The target was a LuxR family transcriptional regulator from Bacilli: MKQDRKAIIQAYKVQPTYYGVIQITNTVNHKIYIDAVPNTKNRWVFYKLNLNNHFYGQSALQADWDKYGEAAFEFDVLWQKKTDDVLNMRAELKSLKQKWFAKLQPFGPRGYNTPPKELLNDPEEK

The starting antibody Fv, numbered sequentially along each chain, was: VH: QITLKESGPTLVKPTQTLTLTCTFSGFSLSDDGVIISWIRQPPGKALEWLALIVNSDYKRNNPSLKSRLTVTKDTSKNQVVLTMTNMDPVDTATYYCARSGPGGQFDYWGQGTLVTVSS VL: DIQMTQSPSSLSTSVGDRVTITCRASQGIDFFLAWYQQKPGKAPKLLIYEADILESGVASRFSGSGSGTDFTFTISSLQPEDVATYFCQQTYQFPWTFGQGTKLEIK

Backbone model:
């Protein structure tokens, strides 16, 4: 009975890690914030703590967080995948962010993200 | 090519005011979620977080030193300045500036500058 | 203030051994914990953040686990270049605080 606890603890210790895309939504004005993150675990707790600490500076997200309050915002994981097969996480997250930005257009009146320079330049940019 | 460097006096007399400048490159305070902190380490002892500043008017001081610390910034020069009043020999330490993202872990550090407080 | 207590304060072991260092917070800090390596005369180097996320460019032999108050840092197979002092840091509550450090040496 007691010897089984070590196997249970070891099984519990080996938890998969997921990377993915998150969305924060302001439920009052419907603006969205999109990010690609290397770990989706507890990511809402991360954003709440750091926005409440004013760490997003003069960003549009921080301004509306301060104005409408935490309770006005919702969090969703839009997509996630186990990290096991990723060779270059930085490149993967950049690619994901570009894909989801193109899909959701979280800019200007629609959202809190700043358009990346690729989207502002020549559409045929290599 | 993200770098930070501390500059200022290395020897200060008791009761004097210490002024240290952190000059950084490869990023800007105006980038989203950038935080600059000052941290010190007395010889052979643990690190102590002193203060932070972001691009907004938000800043925070360690309460144990609150009235002695002032942190200011010049975003256009990529500089953050720490001022610490009424220095005492117990304040002898290596002083670091460091960058973090919103999570608060310090991913880039300056080389540090040893400040000795003695008469 | 949240006190961060590391154990052991020093450790001497052999190349290839598994190393385990613990960090205990005086109150719950969720997953807001980082681990640093510091060599003499150098600034700390970030190894792990958010308790279990490996910093980019850090060797895969380093890992972290835990949440709440009890955290563990592991080197799966000690290498000669891992001789250093290791610190934990909480970023949950101001003032941010560090552990006192664990000095790691090779026999």
């Amino acid at each position: 009975m007691k010897q089984d606890r070590k196997a249970i603890i070891q099984a519990y210790k080996v938890q998969p890690t997921y990377y993915g895309v998150i969305q924060i939504t302001n439920t009052v004005n419907h603006k969205i914030y999109i990010d690609a993150v290397p770990n989706t675990k507890n990511r809402w707790v991360f954003y709440k703590l750091n926005l409440n600490n004013h760490f997003y500076g003069q960003s549009a997200l921080q301004a509306d967080w301060d104005k409408y309050g935490e309770a006005a915002f919702e969090f969703d994981v839009l997509w996630q995948k186990k990290t096991d097969d990723v060779l270059n996480m930085r490149a993967e997250l950049k690619s994901l962010k570009q894909k989801w930005f193109a899909k959701l257009q979280p800019f200007g009146p629609r959202g809190y993200n700043t358009p990346p320079k690729e989207l502002l330049n020549d559409p045929e940019e290599k | 090519q993200i770098t930070l460097k501390e500059s200022g006096p290395t020897l200060v007399k008791p009761t004097q005011t210490l002024t240290l400048t952190c000059t950084f490159s490869g990023f800007s305070l105006s980038d989203d979620g950038v935080i600059i902190s000052w941290i010190r380490q007395p010889p052979g002892k643990a690190l102590e977080w002193l203060a932070l500043i972001v691009n907004s008017d938000y800043k925070r001081n360690n309460p144990s030193l609150k009235s002695r610390l002032t942190v200011t910034k010049d975003t256009s020069k990529n500089q953050v300045v720490l001022t610490m009043t009424n220095m005492d020999p117990v304040d002898t330490a290596t002083y670091y500036c460091a960058r973090s993202g919103p999570g608060g872990q310090f991913d880039y550090w300056g080389q540090g500058t040893l400040v000795t407080v003695s008469s | 203030d949240i006190q961060m207590t590391q154990s052991p304060s020093s450790l001497s072991t052999s190349v290839g051994d598994r190393v385990t260092i613990t960090c205990r917070a005086s109150q719950g800090i969720d997953f807001f914990l980082a681990w640093y390596q510091q060599k003499p005369g150098k600034a700390p180097k970030l190894l792990i953040y958010e308790a279990d996320i490996l910093e980019s460019g850090v060797a895969s032999r380093f890992s972290g686990s835990g949440s709440g108050t009890d955290f563990t840092f592991t080197i799966s197979s000690l290498q000669p270049e891992d001789v250093a002092t290791y610190f934990c840091q909480q970023t949950y509550q101001f003032p941010w605080t560090f552990g006192q450090g664990t000095k790691l040496e090779i026999k």

All structures and binding effects here came from computation rather than measurement.

In step one, VH Pro102Phe was predicted to make a poorer binder than the starting design, our incumbent. This CDR-H3 proline had rested against target Phe46, Asn50 and Tyr56, its backbone hydrogen-bonded to Asn50. Phenylalanine gave no reliable pose, perhaps because the loop needed proline's compact, constraining ring. Proline stayed.

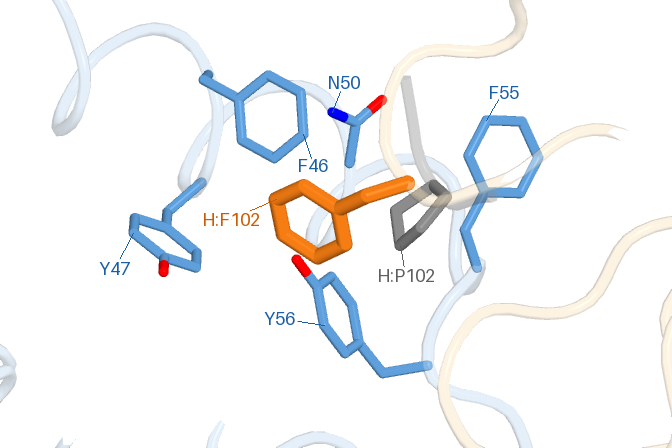
VH Pro102Phe is overlaid on the earlier pose, old side chain gray and new orange, with target residues including Phe46, Asn50 and Tyr56 in blue. Here and below, any dashes link polar atoms that lie close in one sampled model; the discussion ignores those that don't recur across predictions.

Step two evaluated VL Ile53Leu, and the prediction was favorable. In CDR-L2, isoleucine had contacted target Asn39; leucine reached Pro38 too, although VL Asp52 lost its salt bridge to target Lys41. Branching farther from the backbone may have suited this target loop. The variant became the incumbent.

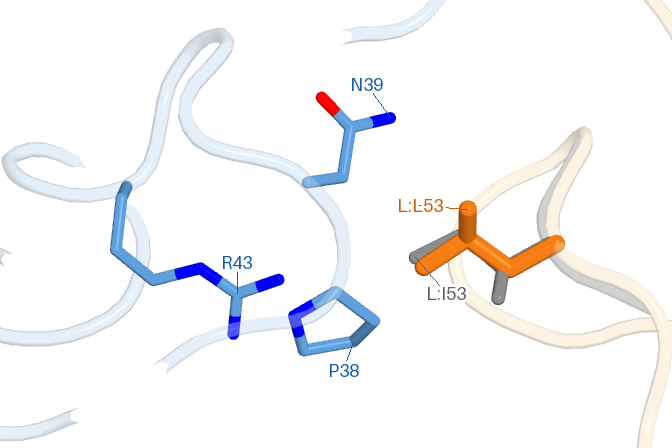
VL Ile53Leu appears with target Pro38, Asn39 and Arg43.

Step three was VH Asn55Asp: a worse predicted binder, so it was dropped. The CDR-H2 asparagine had grazed target Gln58, whereas aspartate held no lasting contact and the pose changed. A negative charge may have been unwelcome there.

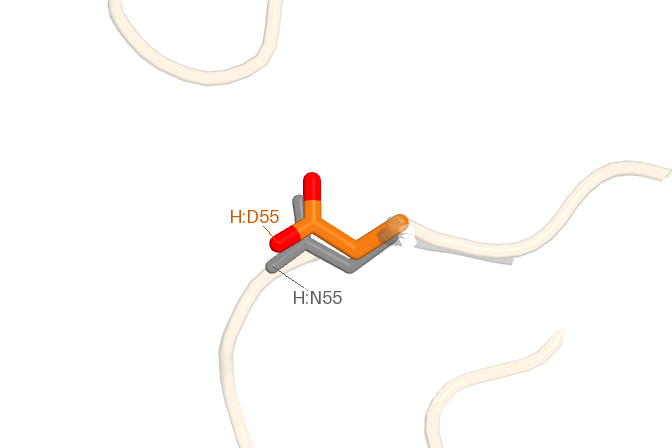
VH Asn55Asp is shown with the old binder overlaid on the new pose.

After step four, VH Pro102His, the modelled interface was plausibly far less stable. Histidine kept the backbone bond to target Asn50 and added a hydrogen bond to Tyr56, but lost Phe46. Again, a larger aromatic ring seemed a poor substitute for proline's shape, and proline remained.

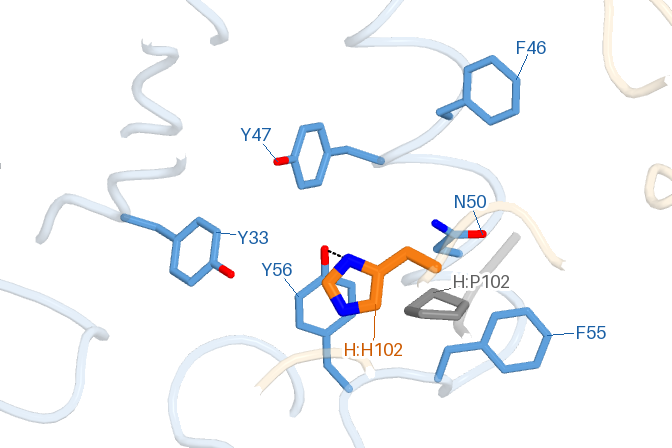
VH Pro102His appears with target residues including Phe46, Asn50 and Tyr56.

At step five, the computed guess was that VH Ser56Thr weakened binding greatly. The CDR-H2 serine had nestled against target Gly57, and threonine left the pose uncertain. Such a close approach to the target backbone may have left no room for another methyl group. Serine stayed.

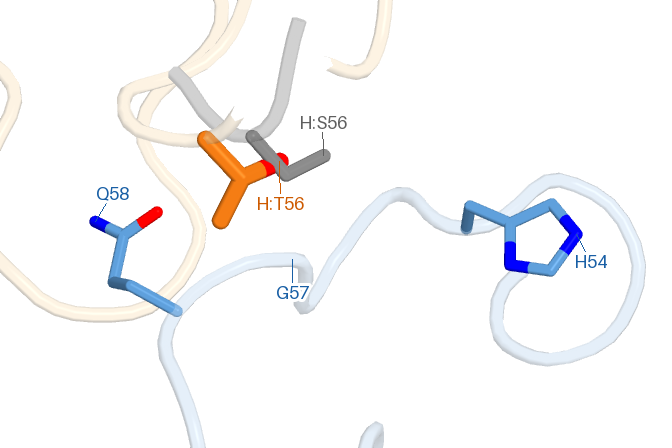
VH Ser56Thr appears with target His54, Gly57 and Gln58.

Step six, VL Phe31Leu, was worth a look because it hardly moved predicted binding. The CDR-L1 phenylalanine had covered target Asn42, Val45 and Phe46; leucine retained only Asn42. New hydrogen bonds, from VH Asn55 to the target's Gln58 backbone and from VL Asp30 to target Asn42, may have compensated. The incumbent stood.

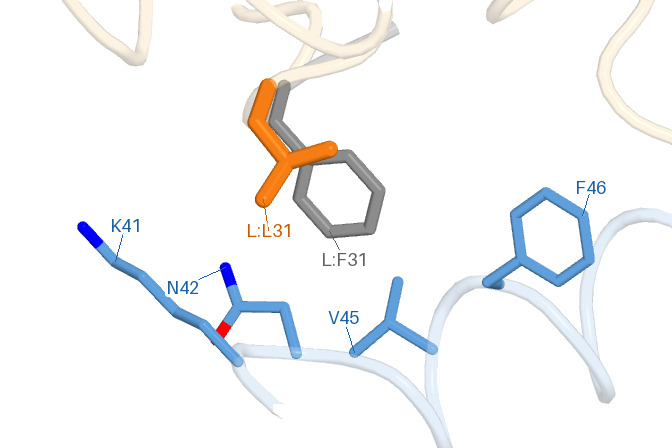
VL Phe31Leu appears with target Lys41, Asn42, Val45 and Phe46.

Against the incumbent, step seven's VH Gly103Arg was predicted to leave a far poorer binder. This CDR-H3 glycine had brushed target Phe46 and Asn50. With arginine, no convincing pose emerged, suggesting that the loop needed glycine's small size or backbone freedom. The edit was discarded.

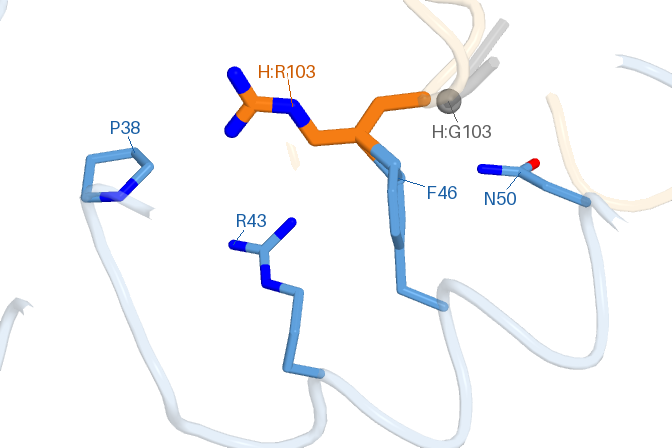
VH Gly103Arg appears with target Pro38, Arg43, Phe46 and Asn50.

Step eight assessed VL Phe31Arg, and the computed call was strongly unfavorable. The ring's contacts with target Asn42, Val45 and Phe46 vanished, and arginine found no stable partner in an altered pose. Charge probably suited this largely hydrophobic patch poorly, so phenylalanine stayed.

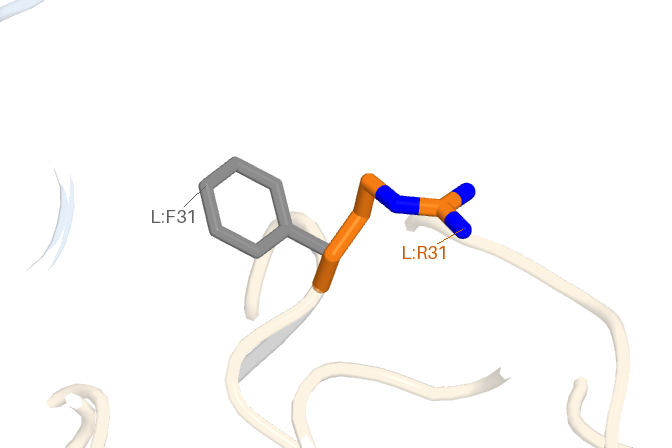
VL Phe31Arg is shown with the old binder overlaid on the new pose.

Step nine was VH Tyr58Asp: a worse binder, by prediction. The CDR-H2 tyrosine had lain against target Asn53, His54 and Phe55, while aspartate only skimmed Asn53 and His54. VH Arg60 gained a hydrogen bond to the target's Asn53 backbone, apparently too little to replace the ring's packing. Tyrosine was retained.

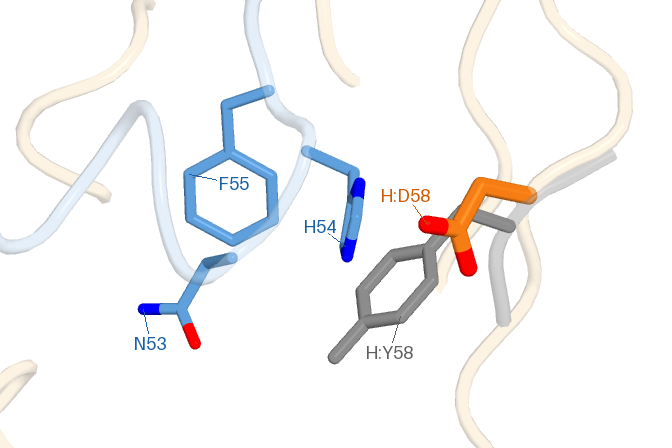
VH Tyr58Asp appears with target Asn53, His54 and Phe55.

With step ten's VH Ser56Lys, the computed interface was plausibly much less stable. Serine's contact with target Gly57 gave way to an unresolved pose. Like threonine, lysine may simply have been too large, and the incumbent held.

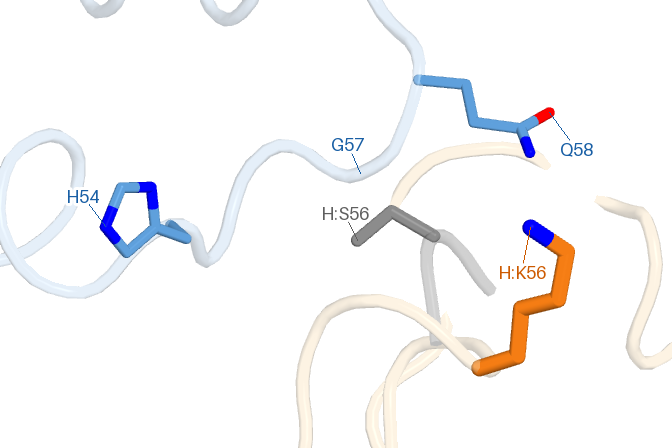
VH Ser56Lys is overlaid on the earlier pose beside target His54, Gly57 and Gln58.

For step eleven, the expectation from modelling was that VH Tyr58Lys weakened binding. Lysine maintained none of tyrosine's contacts with target Asn53, His54 and Phe55. Both charges had now fared poorly, pointing to a need for the broad aromatic surface. Tyrosine stayed.

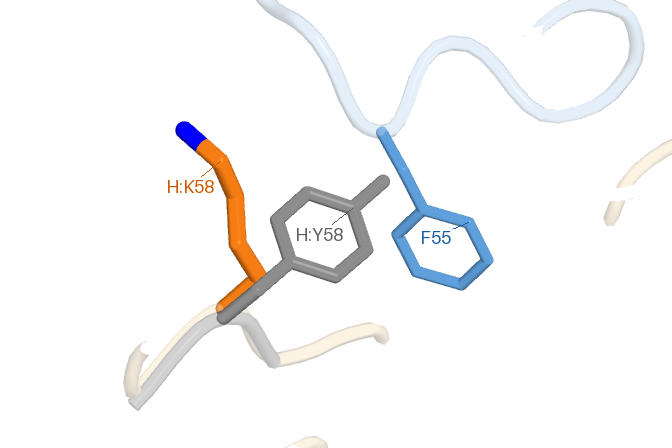
VH Tyr58Lys appears with target Phe55, the old binder overlaid on the new pose.

Step twelve, VL Glu50Ile, deserved attention because it severely impaired predicted binding. The CDR-L2 glutamate had formed a salt bridge with target Arg43 and leaned on Phe46. Isoleucine could not pair with that positive charge, which may explain why no dependable pose was found. Glutamate remained.

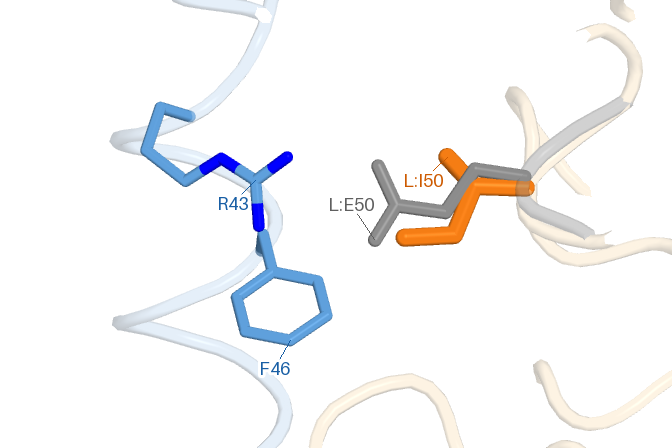
VL Glu50Ile is overlaid on the earlier pose beside target Arg43 and Phe46.

In step thirteen, VL Phe31Tyr was predicted to give a far poorer binder than the incumbent, and was set aside. Only a hydroxyl was added to the ring that met target Asn42, Val45 and Phe46, yet the pose became uncertain. Since leucine was tolerated and arginine was not, extra length or polarity seemed the likely trouble.

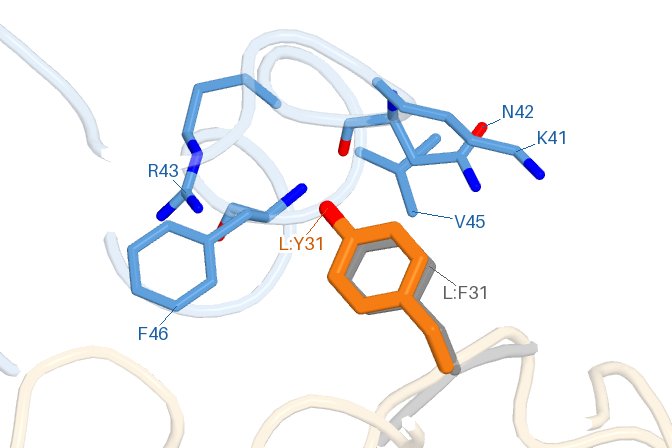
VL Phe31Tyr is overlaid on the earlier pose beside target residues including Asn42, Val45 and Phe46.

Step fourteen tested VL Tyr92Asn, and the predicted effect was about neutral. Either side chain at this CDR-L3 position merely grazed target Leu49, so the ring probably contributed little. The incumbent was kept.

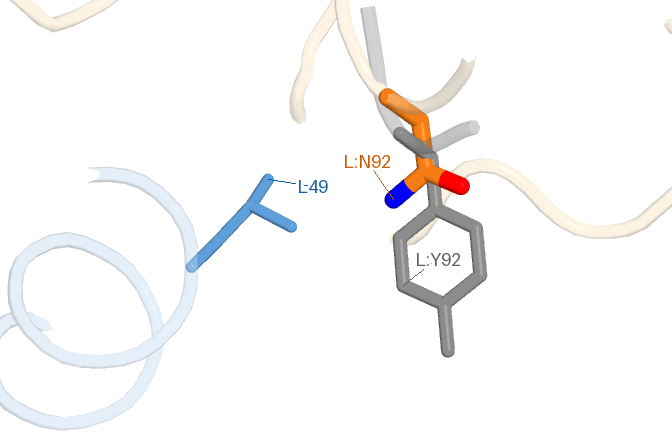
VL Tyr92Asn appears with target Leu49.

Step fifteen was VL Tyr92Trp: essentially no change in predicted binding. The larger ring turned a glancing touch of target Leu49 into fuller packing, but VH Pro102 lost its backbone bond to target Asn50. Gain and loss may have cancelled, or the position mattered little. Tyrosine stayed.

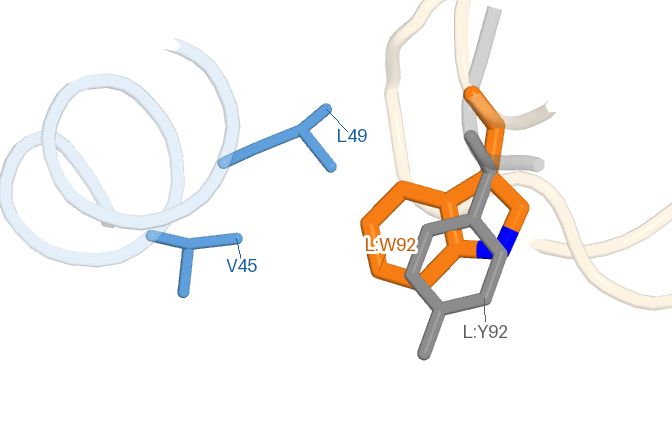
VL Tyr92Trp appears with target Val45 and Leu49.

After step sixteen, VH Gly101Tyr, the modelled interface was plausibly more stable, and the edit was kept. Neither residue at this CDR-H3 position contacted the target consistently. However, the backbone bond to target Asn50 passed from VH Pro102 to VH Gly103, the proline gained target Phe55, and VH Asn55 hydrogen-bonded to the target's Gln58 backbone. Replacing a flexible glycine may have helped indirectly, by settling the loop.

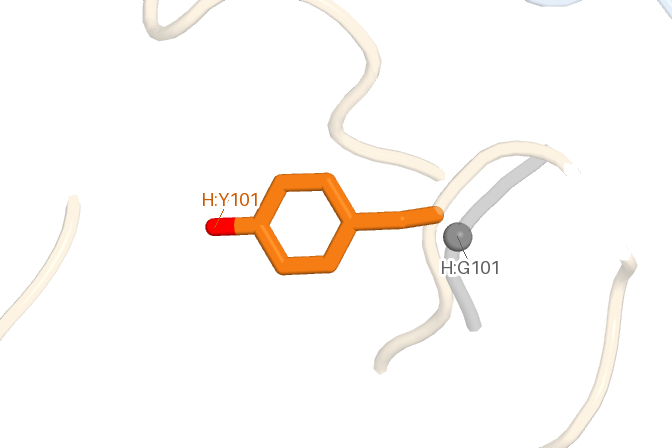
VH Gly101Tyr is shown with no target residue near enough to draw.

The best design carried VL Ile53Leu + VH Gly101Tyr and was predicted to bind far better than the start, with a confidently modelled interface. Its sequence was: VH: QITLKESGPTLVKPTQTLTLTCTFSGFSLSDDGVIISWIRQPPGKALEWLALIVNSDYKRNNPSLKSRLTVTKDTSKNQVVLTMTNMDPVDTATYYCARSYPGGQFDYWGQGTLVTVSS VL: DIQMTQSPSSLSTSVGDRVTITCRASQGIDFFLAWYQQKPGKAPKLLIYEADLLESGVASRFSGSGSGTDFTFTISSLQPEDVATYFCQQTYQFPWTFGQGTKLEIK

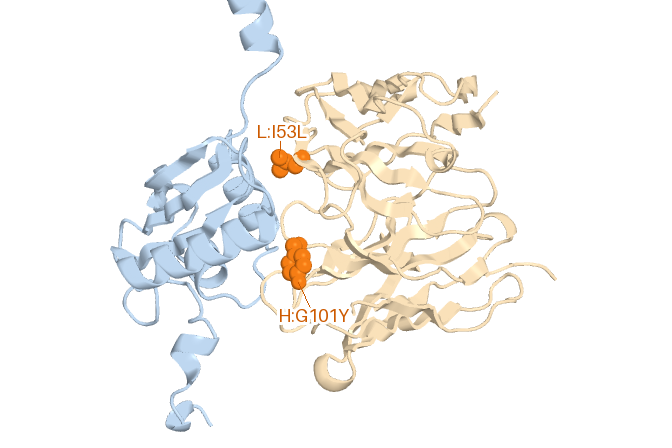
The final complex shows the target in pale blue, the binder in pale orange and the changed side chains as orange spheres.

So what did this target want? The predictions favored hydrophobic cover for two patches. Target Phe55, in a loop, was met by VH Ile35, Leu52 and Pro102 and by VL Phe94 and Trp96. The helical face of target Val45, Phe46 and Leu49 was covered by VL Phe31 and Phe32. Alongside, they favored acidic VL Glu50 opposite target Arg43, aromatic VH Tyr58 against target Asn53 and His54, and VL Leu53 against target Pro38 and Asn39.

Where the chains came close, the predictions preferred compact residues, namely VH Ser56, Pro102 and Gly103, with neutral VH Asn55 bonding to target Gln58 and VH Tyr101 possibly supporting the loop. VL position 92 tolerated both smaller and larger replacements. The things to avoid, by prediction, were bulk at the compact positions, charge at VH 55 or 58, longer polar side chains at VL 31, and loss of the acid at VL 50.